Scientist: The target is a heat-shock protein from an unclassified Candidatus Omnitrophota organism.

Target sequence: MWRFIMENEILKPTVCPNVLVKHDDKNEGLDVEVDLPAVDKNKIDLTLGESGFCVYAERDDEKYEGCFHLAHLVNKNKAKAKYENGLLKFNVPFKESIKEKNIRIE

Starting antibody Fv: VH: EVQLVESGAEVKKPGSSVKVSCMASGGNFRGYIFSWVRQAPGQGLEWMGGIRISKGTPNYAQKFQGRVTITADASTSTVYMELSSLRSEDTAVYYCARDLTELDENFFNLVFGVWGQGTTVTVSS VL: QSALTQPASLSGSPGQSITISCSGSSSSNIGIFDVSWYQQHPGKAPKLIIYDNSKRPSGVSDRLSGSKSGTTASLTISGLQAEDEADYYCSSPAGPRTLVFGGGTKLTVL

Co-folded model of the target and the binder:
Amino acid sequence: MWRFIMENEILKPTVCPNVLVKHDDKNEGLDVEVDLPAVDKNKIDLTLGESGFCVYAERDDEKYEGCFHLAHLVNKNKAKAKYENGLLKFNVPFKESIKEKNIRIE
Amino acid sequence: EVQLVESGAEVKKPGSSVKVSCMASGGNFRGYIFSWVRQAPGQGLEWMGGIRISKGTPNYAQKFQGRVTITADASTSTVYMELSSLRSEDTAVYYCARDLTELDENFFNLVFGVWGQGTTVTVSS
Amino acid sequence: QSALTQPASLSGSPGQSITISCSGSSSSNIGIFDVSWYQQHPGKAPKLIIYDNSKRPSGVSDRLSGSKSGTTASLTISGLQAEDEADYYCSSPAGPRTLVFGGGTKLTVL
Repeated sequence: MWRFIMENEILKPTVCPNVLVKHDDKNEGLDVEVDLPAVDKNKIDLTLGESGFCVYAERDDEKYEGCFHLAHLVNKNKAKAKYENGLLKFNVPFKESIKEKNIRIE
Repeated sequence: EVQLVESGAEVKKPGSSVKVSCMASGGNFRGYIFSWVRQAPGQGLEWMGGIRISKGTPNYAQKFQGRVTITADASTSTVYMELSSLRSEDTAVYYCARDLTELDENFFNLVFGVWGQGTTVTVSS
Repeated sequence: QSALTQPASLSGSPGQSITISCSGSSSSNIGIFDVSWYQQHPGKAPKLIIYDNSKRPSGVSDRLSGSKSGTTASLTISGLQAEDEADYYCSSPAGPRTLVFGGGTKLTVL
């Protein structure tokens, strides 16, 4: 009968985006890809903590929203993100470097 | 040094609107997120929403969605908060706040490093 | 109603250490995100005292320290002084674009 509409808004469905996380080539951090097809890049927001992130994005007919754990503690202050071809990509360094331990035999 | 100077106290009737301003001096205005946080008498802090200046896009807490409008004017380094359909429960001190550090344009981090002194808004008949 | 739970009040004597907790549920964002702490004296704006769980802004005493374990963050004040009497709020992101404050803790120095 009557639709309940918040003042001047039409509700869009919310979808959890697909995410791929892998170690980068140098094993110094994580490469993260978030599948955000046809979104307005000016309406992408990432919230990054030491052990996870949340993403928000919009397109004309859908909202994307999700929160994800990372298997490693990361240094969030060095992360940068780029959106191209429907993918949001960022690299985030580990908070502590993975180090080889050299053992001297004397 | 960054300072945030808010507009003066307001007395409003129920059903009206109020628009509070927050002028930032010092620092790089466009590199930051600015937020509005309110505090009713004797109560805790409540985040209302914020705006990323570089994108001009506001975000609002669900409680205030549809009643709050946050805008900015980069030419005057000023952020505005307008709250409509005022009720007595909206009587509070309204703080503007700026994030502690600049962030990449896609990241959202709400750590309030700089605060205005607050604007008292009283809603009474 | 806050997703972040703090004790409503605590008290301590001068010279003691006191710890204020900030707990989220198992589904809360504290397990993912970082916690900030704010100090507010009566009639004053809040002041950031801890960010990124444990970092102090310039000018904040090293008597104040923060930590996080699991879904619980802690603010510890050592060598308690009269000026530490204030309200304390934790905060953390509540989703991709939102933030929540804890309910606040009134600290009394007796």

Colleague: All structures and binding changes here come from computer predictions for each variant, not from measurements.

Scientist: Numbering each chain sequentially, what does light-chain F33L do?

Colleague: Phe33, in CDR-L1, rests against the target's Thr47, Phe53 and Cys54. The swap is computed to be favorable, so this mutant becomes the template. Leucine keeps those partners, although light-chain Gly31 loses its hydrogen bond to the target's Ser51. The contacts don't explain the gain; perhaps a smaller side chain fits more easily than a rigid ring.

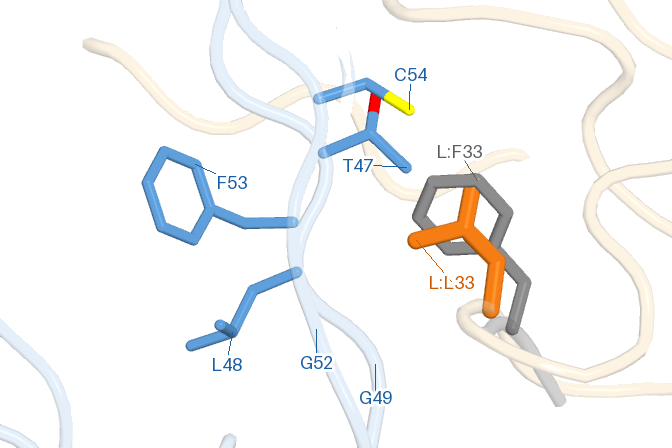
Light-chain F33L beside target Thr47, Phe53 and Cys54, with the old side chain gray, the new one orange and the target's residues blue. Each close-up shows one of several predicted models, with close polar atoms joined by dashes; the text counts only contacts that most of the models share.

Scientist: What about light-chain R97T?

Colleague: Arg97, in CDR-L3, lies against the target's Asp45 and Tyr56, forming a salt bridge with the first and a hydrogen bond with the second. Predicted binding is essentially unchanged. Threonine only leans on Asp45, and heavy-chain Arg52 also loses its salt bridge there. Heavy-chain Asn106 gains a hydrogen bond to the target's Ile44 backbone, which may compensate.

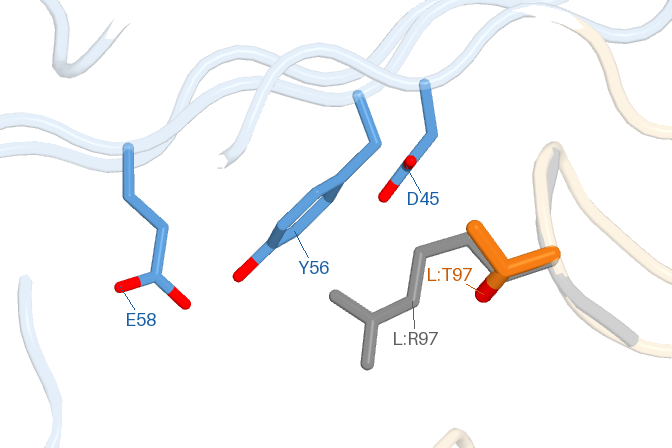
Light-chain R97T with target Asp45, Tyr56 and Glu58.

Scientist: And light-chain R97K, which keeps the charge?

Colleague: Replacing that same arginine against Asp45 and Tyr56 is computed to be neutral. Lysine retains the salt bridge but leaves Tyr56, and heavy-chain Arg52 again lets go of Asp45. Since threonine does about as well, a positive charge at 97 seems dispensable. The template keeps arginine.

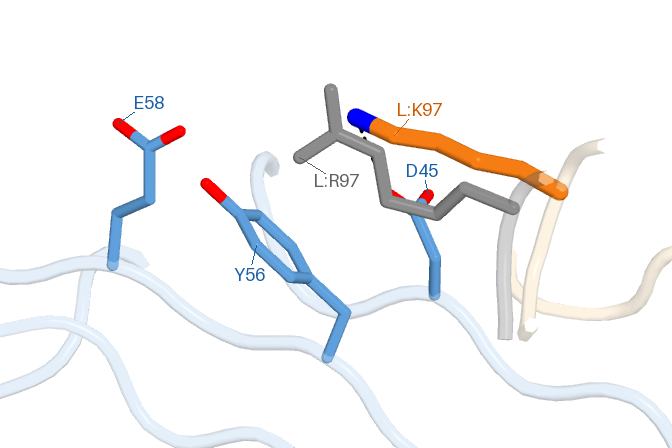
Light-chain R97K with target Asp45, Tyr56 and Glu58.

Scientist: Next door is light-chain P96A. How does it fare?

Colleague: Pro96 sits on the target's Cys54, Val55, Tyr56 and Glu65, while its backbone hydrogen-bonds to Thr47. This swap is expected to help, and it joins F33L in the template. Alanine preserves everything but the Glu65 contact, and heavy-chain Arg52 loses its Asp45 salt bridge. With no contact gained, the cause is uncertain, but removing proline's ring may let the loop settle against the target's strands.

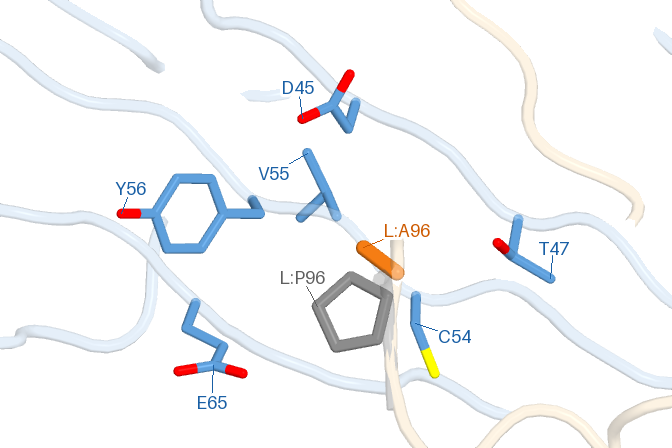
Light-chain P96A with target Thr47, Cys54, Val55, Tyr56 and Glu65.

Scientist: What happens with heavy-chain F108Y/N109D?

Colleague: Both are in CDR-H3. Phe108 lies against the target's Asp45 and pairs backbone to backbone with Leu46, while Asn109 hydrogen-bonds to Lys76. The mutant is expected neither to help nor to hurt. Tyrosine keeps the same contacts, and aspartate makes a salt bridge with Lys76. Heavy-chain Asn106 trades packing on the target's Ala81 for a bond to the Ile44 backbone, so gains and losses may cancel.

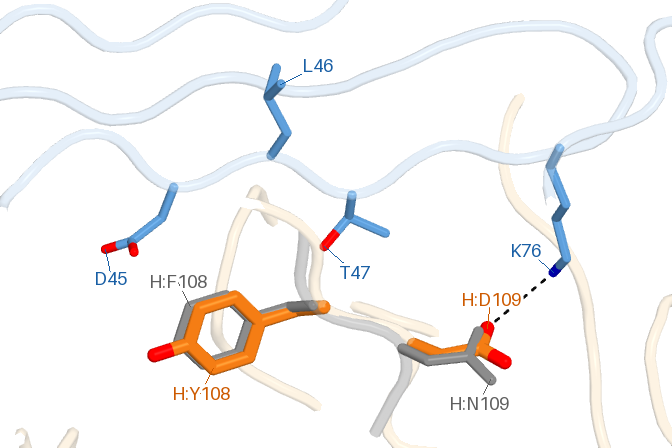
Heavy-chain F108Y/N109D with target Asp45, Leu46, Thr47 and Lys76.

Scientist: And heavy-chain N109D alone?

Colleague: This changes only the asparagine bonded to the target's Lys76, and the computed effect is negligible. The salt bridge forms again, but light-chain Asp34 and Asp52 already paired with that lysine in the starting design, so another acid may add little. The template keeps Asn109.

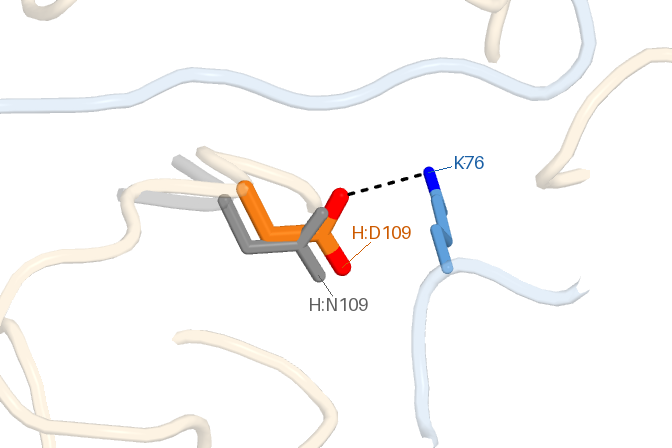
Heavy-chain N109D with target Lys76.

Scientist: How about heavy-chain K55R/N109L?

Colleague: Lys55, in CDR-H2, touches the target's Asn42 and hydrogen-bonds to the Ile44 backbone; Asn109 has its bond to Lys76. Together the swaps are computed to be neutral. Arginine bonds to the Asn42 backbone and forms a salt bridge with Asp45, while leucine only grazes Lys76. Either the changes offset each other or neither matters much.

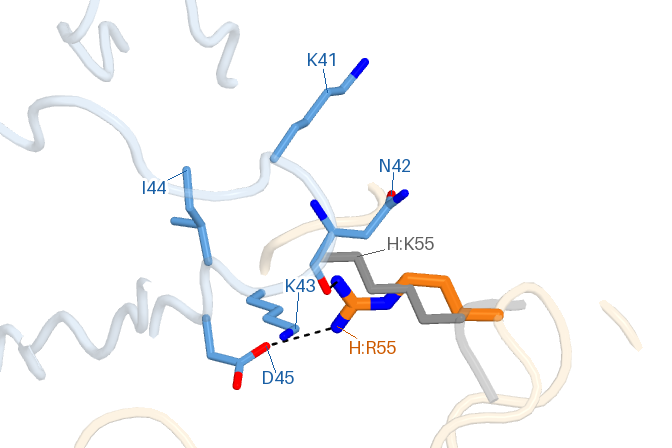
Heavy-chain K55R with target Lys41, Asn42, Ile44 and Asp45.

Scientist: Back in CDR-L1, what does light-chain G31S do?

Colleague: Gly31 only brushes the target's Ser51. The prediction shows no real change, and the template stays. Serine is just as peripheral, so its hydroxyl apparently finds no useful partner.

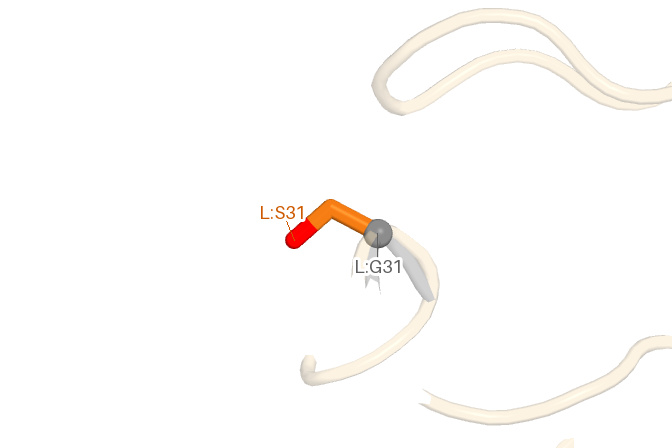
Light-chain G31S, with no target residue close enough to be drawn.

Scientist: And heavy-chain F107S with light-chain R97E?

Colleague: Phe107, in CDR-H3, nestles among the target's Leu46, Leu48, Ala79, Lys80 and Ala81. Arg97 holds Asp45 and Tyr56. This mutant is computed to be strongly unfavorable and is not carried forward. Serine hardly reaches Leu46, leaving a largely hydrophobic patch uncovered, and glutamate brings a negative charge close to Asp45. Light-chain Pro93 also comes off the target's Thr47.

Scientist: Can the effects be separated?

Colleague: No. Position 97 tolerated threonine and lysine, which casts suspicion on losing the phenylalanine, but neither of those residues repels Asp45. Both swaps could contribute.

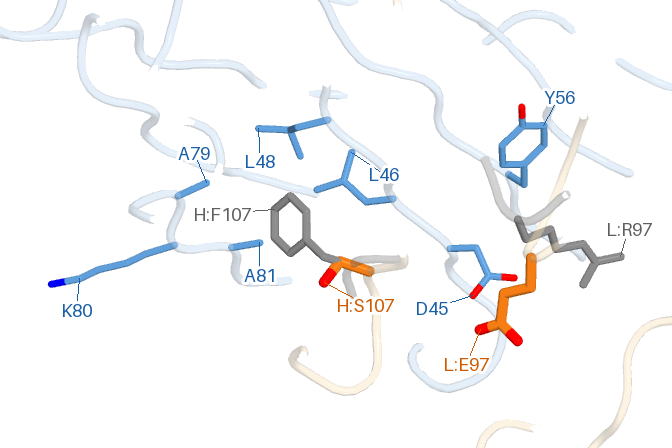
Heavy-chain F107S and light-chain R97E with target Asp45, Leu46, Leu48, Tyr56, Ala79, Lys80 and Ala81.

Scientist: What does heavy-chain K55R do by itself?

Colleague: The template's lysine meets the target's Asn42 and the Ile44 backbone. Arginine is expected to make little difference. It stays on Asn42, bonds to that residue's backbone and adds the Asp45 salt bridge, while heavy-chain Asn106 shifts from Ala81 toward Lys41 and Ile44. This looks like an exchange of comparable contacts, and it suggests N109L mattered little in the earlier pair.

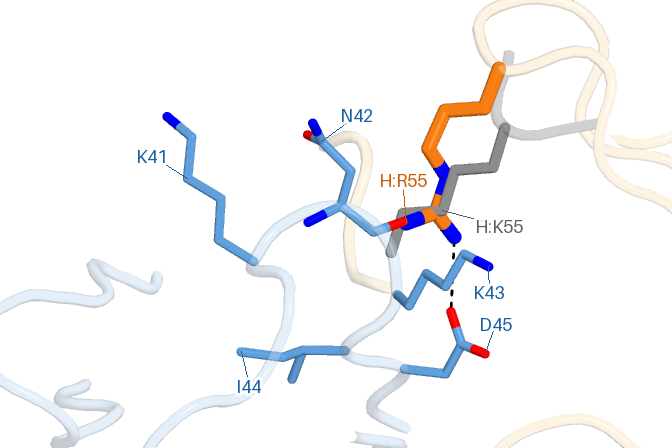
Heavy-chain K55R with target Lys41, Asn42, Ile44 and Asp45.

Scientist: What about light-chain G31S/G95N?

Colleague: Gly31 skims the target's Ser51, and Gly95, in CDR-L3, lightly touches Thr47 and Cys54. The pair is computed to be favorable, and both swaps enter the template. Ser31 remains marginal, and Asn95 adds only a faint contact with Glu65. The clearer changes are in the heavy chain: Arg52 regains its Asp45 salt bridge and bonds to the Ile44 backbone, while Lys55 bonds to the Lys41 backbone.

G31S alone was neutral, which points to G95N or the combination. Replacing a flexible glycine may steady CDR-L3 and shift how both chains sit.

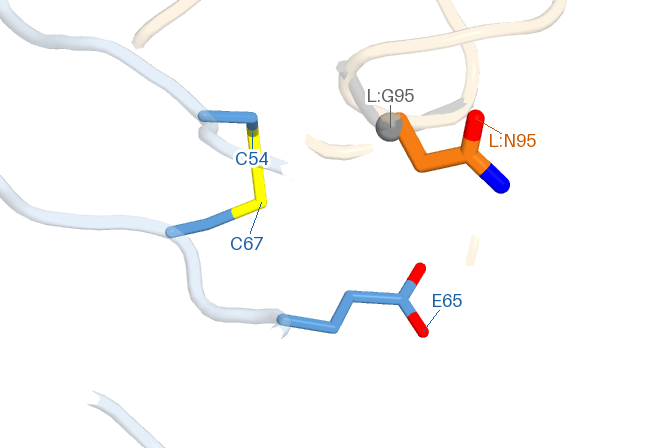
Light-chain G95N with target Cys54, Glu65 and Cys67.

Scientist: How does light-chain L33T compare?

Colleague: Leu33 covers the target's Thr47, Phe53 and Cys54. Threonine is computed to do about as well, so leucine stays. The shorter side chain scarcely reaches Thr47 and Cys54, but neighboring light-chain Ile32 now packs against Phe53. That may make up the difference, and it fits a position that does not need bulk.

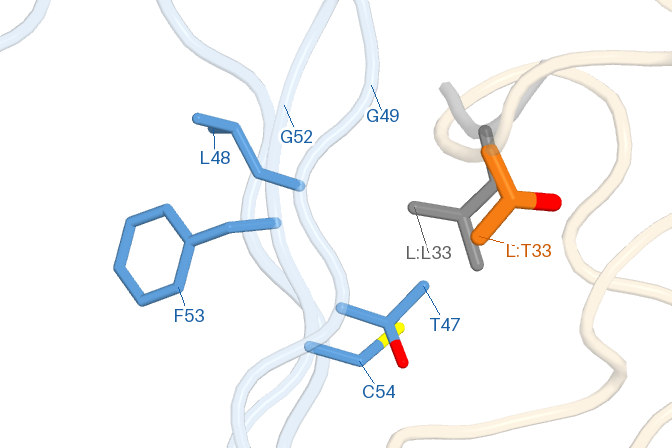
Light-chain L33T with target Thr47, Phe53 and Cys54.

Scientist: And heavy-chain K55R/D104E?

Colleague: Lys55 now touches the target's Asn42 and bonds to the Lys41 backbone; Asp104, in CDR-H3, rests on Lys80. No appreciable change is expected. Arginine bonds to the Asn42 backbone instead, and glutamate stays on Lys80. Heavy-chain Asn106 gains bonds to the Lys41 and Ile44 backbones, while heavy-chain Arg52 and Asn59 lose theirs to Asp45. The polar contacts seem merely redistributed, and the template stands.

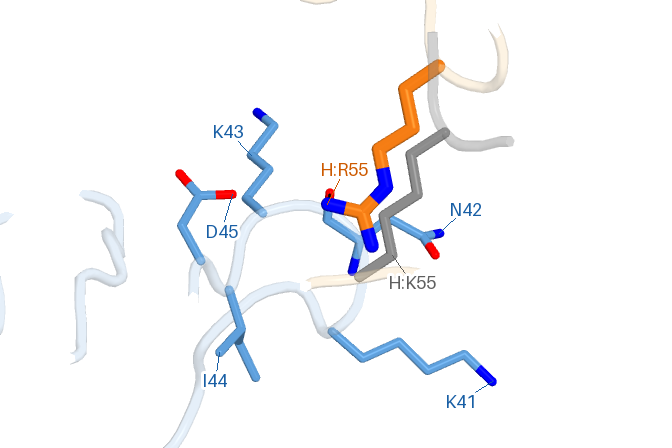
Heavy-chain K55R with target Lys41, Asn42, Ile44 and Asp45.

Scientist: What about heavy-chain F108Y alone?

Colleague: Phe108 lies on the target's Asp45, with its backbone bonded to Leu46 and now Thr47. The computed outcome is level with the template. Tyrosine keeps the Asp45 and Leu46 contacts but loses the Thr47 bond, and nearby hydrogen bonds shuffle. Its hydroxyl gains no partner on the target, so either ring probably serves.

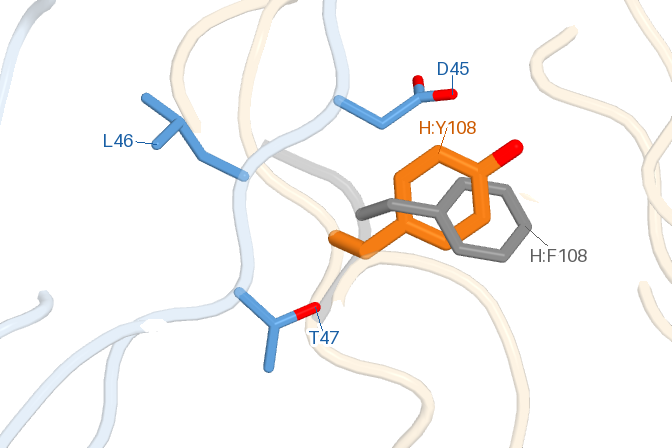
Heavy-chain F108Y with target Asp45, Leu46 and Thr47.

Scientist: Which design comes out best overall?

Colleague: The one carrying light-chain G31S/F33L/G95N/P96A, with the heavy chain unchanged. Its predicted binding is far better than the starting design's, and the modelled interface is confident.

Final sequences: VH: EVQLVESGAEVKKPGSSVKVSCMASGGNFRGYIFSWVRQAPGQGLEWMGGIRISKGTPNYAQKFQGRVTITADASTSTVYMELSSLRSEDTAVYYCARDLTELDENFFNLVFGVWGQGTTVTVSS VL: QSALTQPASLSGSPGQSITISCSGSSSSNISILDVSWYQQHPGKAPKLIIYDNSKRPSGVSDRLSGSKSGTTASLTISGLQAEDEADYYCSSPANARTLVFGGGTKLTVL

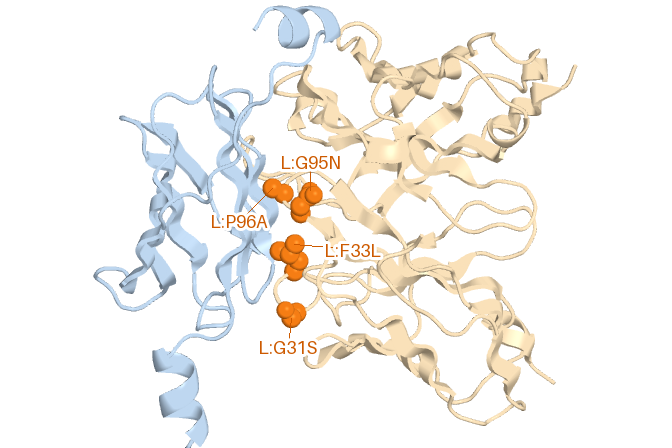
The whole final complex, with the target pale blue, the binder pale orange and side chains that differ from the start as orange spheres.

Scientist: So what does this target want from a binder?

Colleague: The predictions favor engaging its Asp45 to Leu48 strand from both chains. Heavy-chain Asn106 and Phe108 pair with the Leu46 backbone, and Phe107 lays a large hydrophobic side chain over Leu46, Leu48 and Ala79. On the light chain, they favor leucine or threonine at 33 near Thr47 and Cys54, alanine over proline at 96, and asparagine at 95, tested only alongside Ser31.

Basic and polar residues, such as heavy-chain Arg52 and Asn59, suit the target's Asp45, while light-chain Asp34 and Asp52 complement Lys76. Extra salt bridges to either bring no predicted gain. The change to avoid is a small polar residue at heavy-chain 107 combined with an acid at light-chain 97, which uncovers the hydrophobic patch and sets like charges together.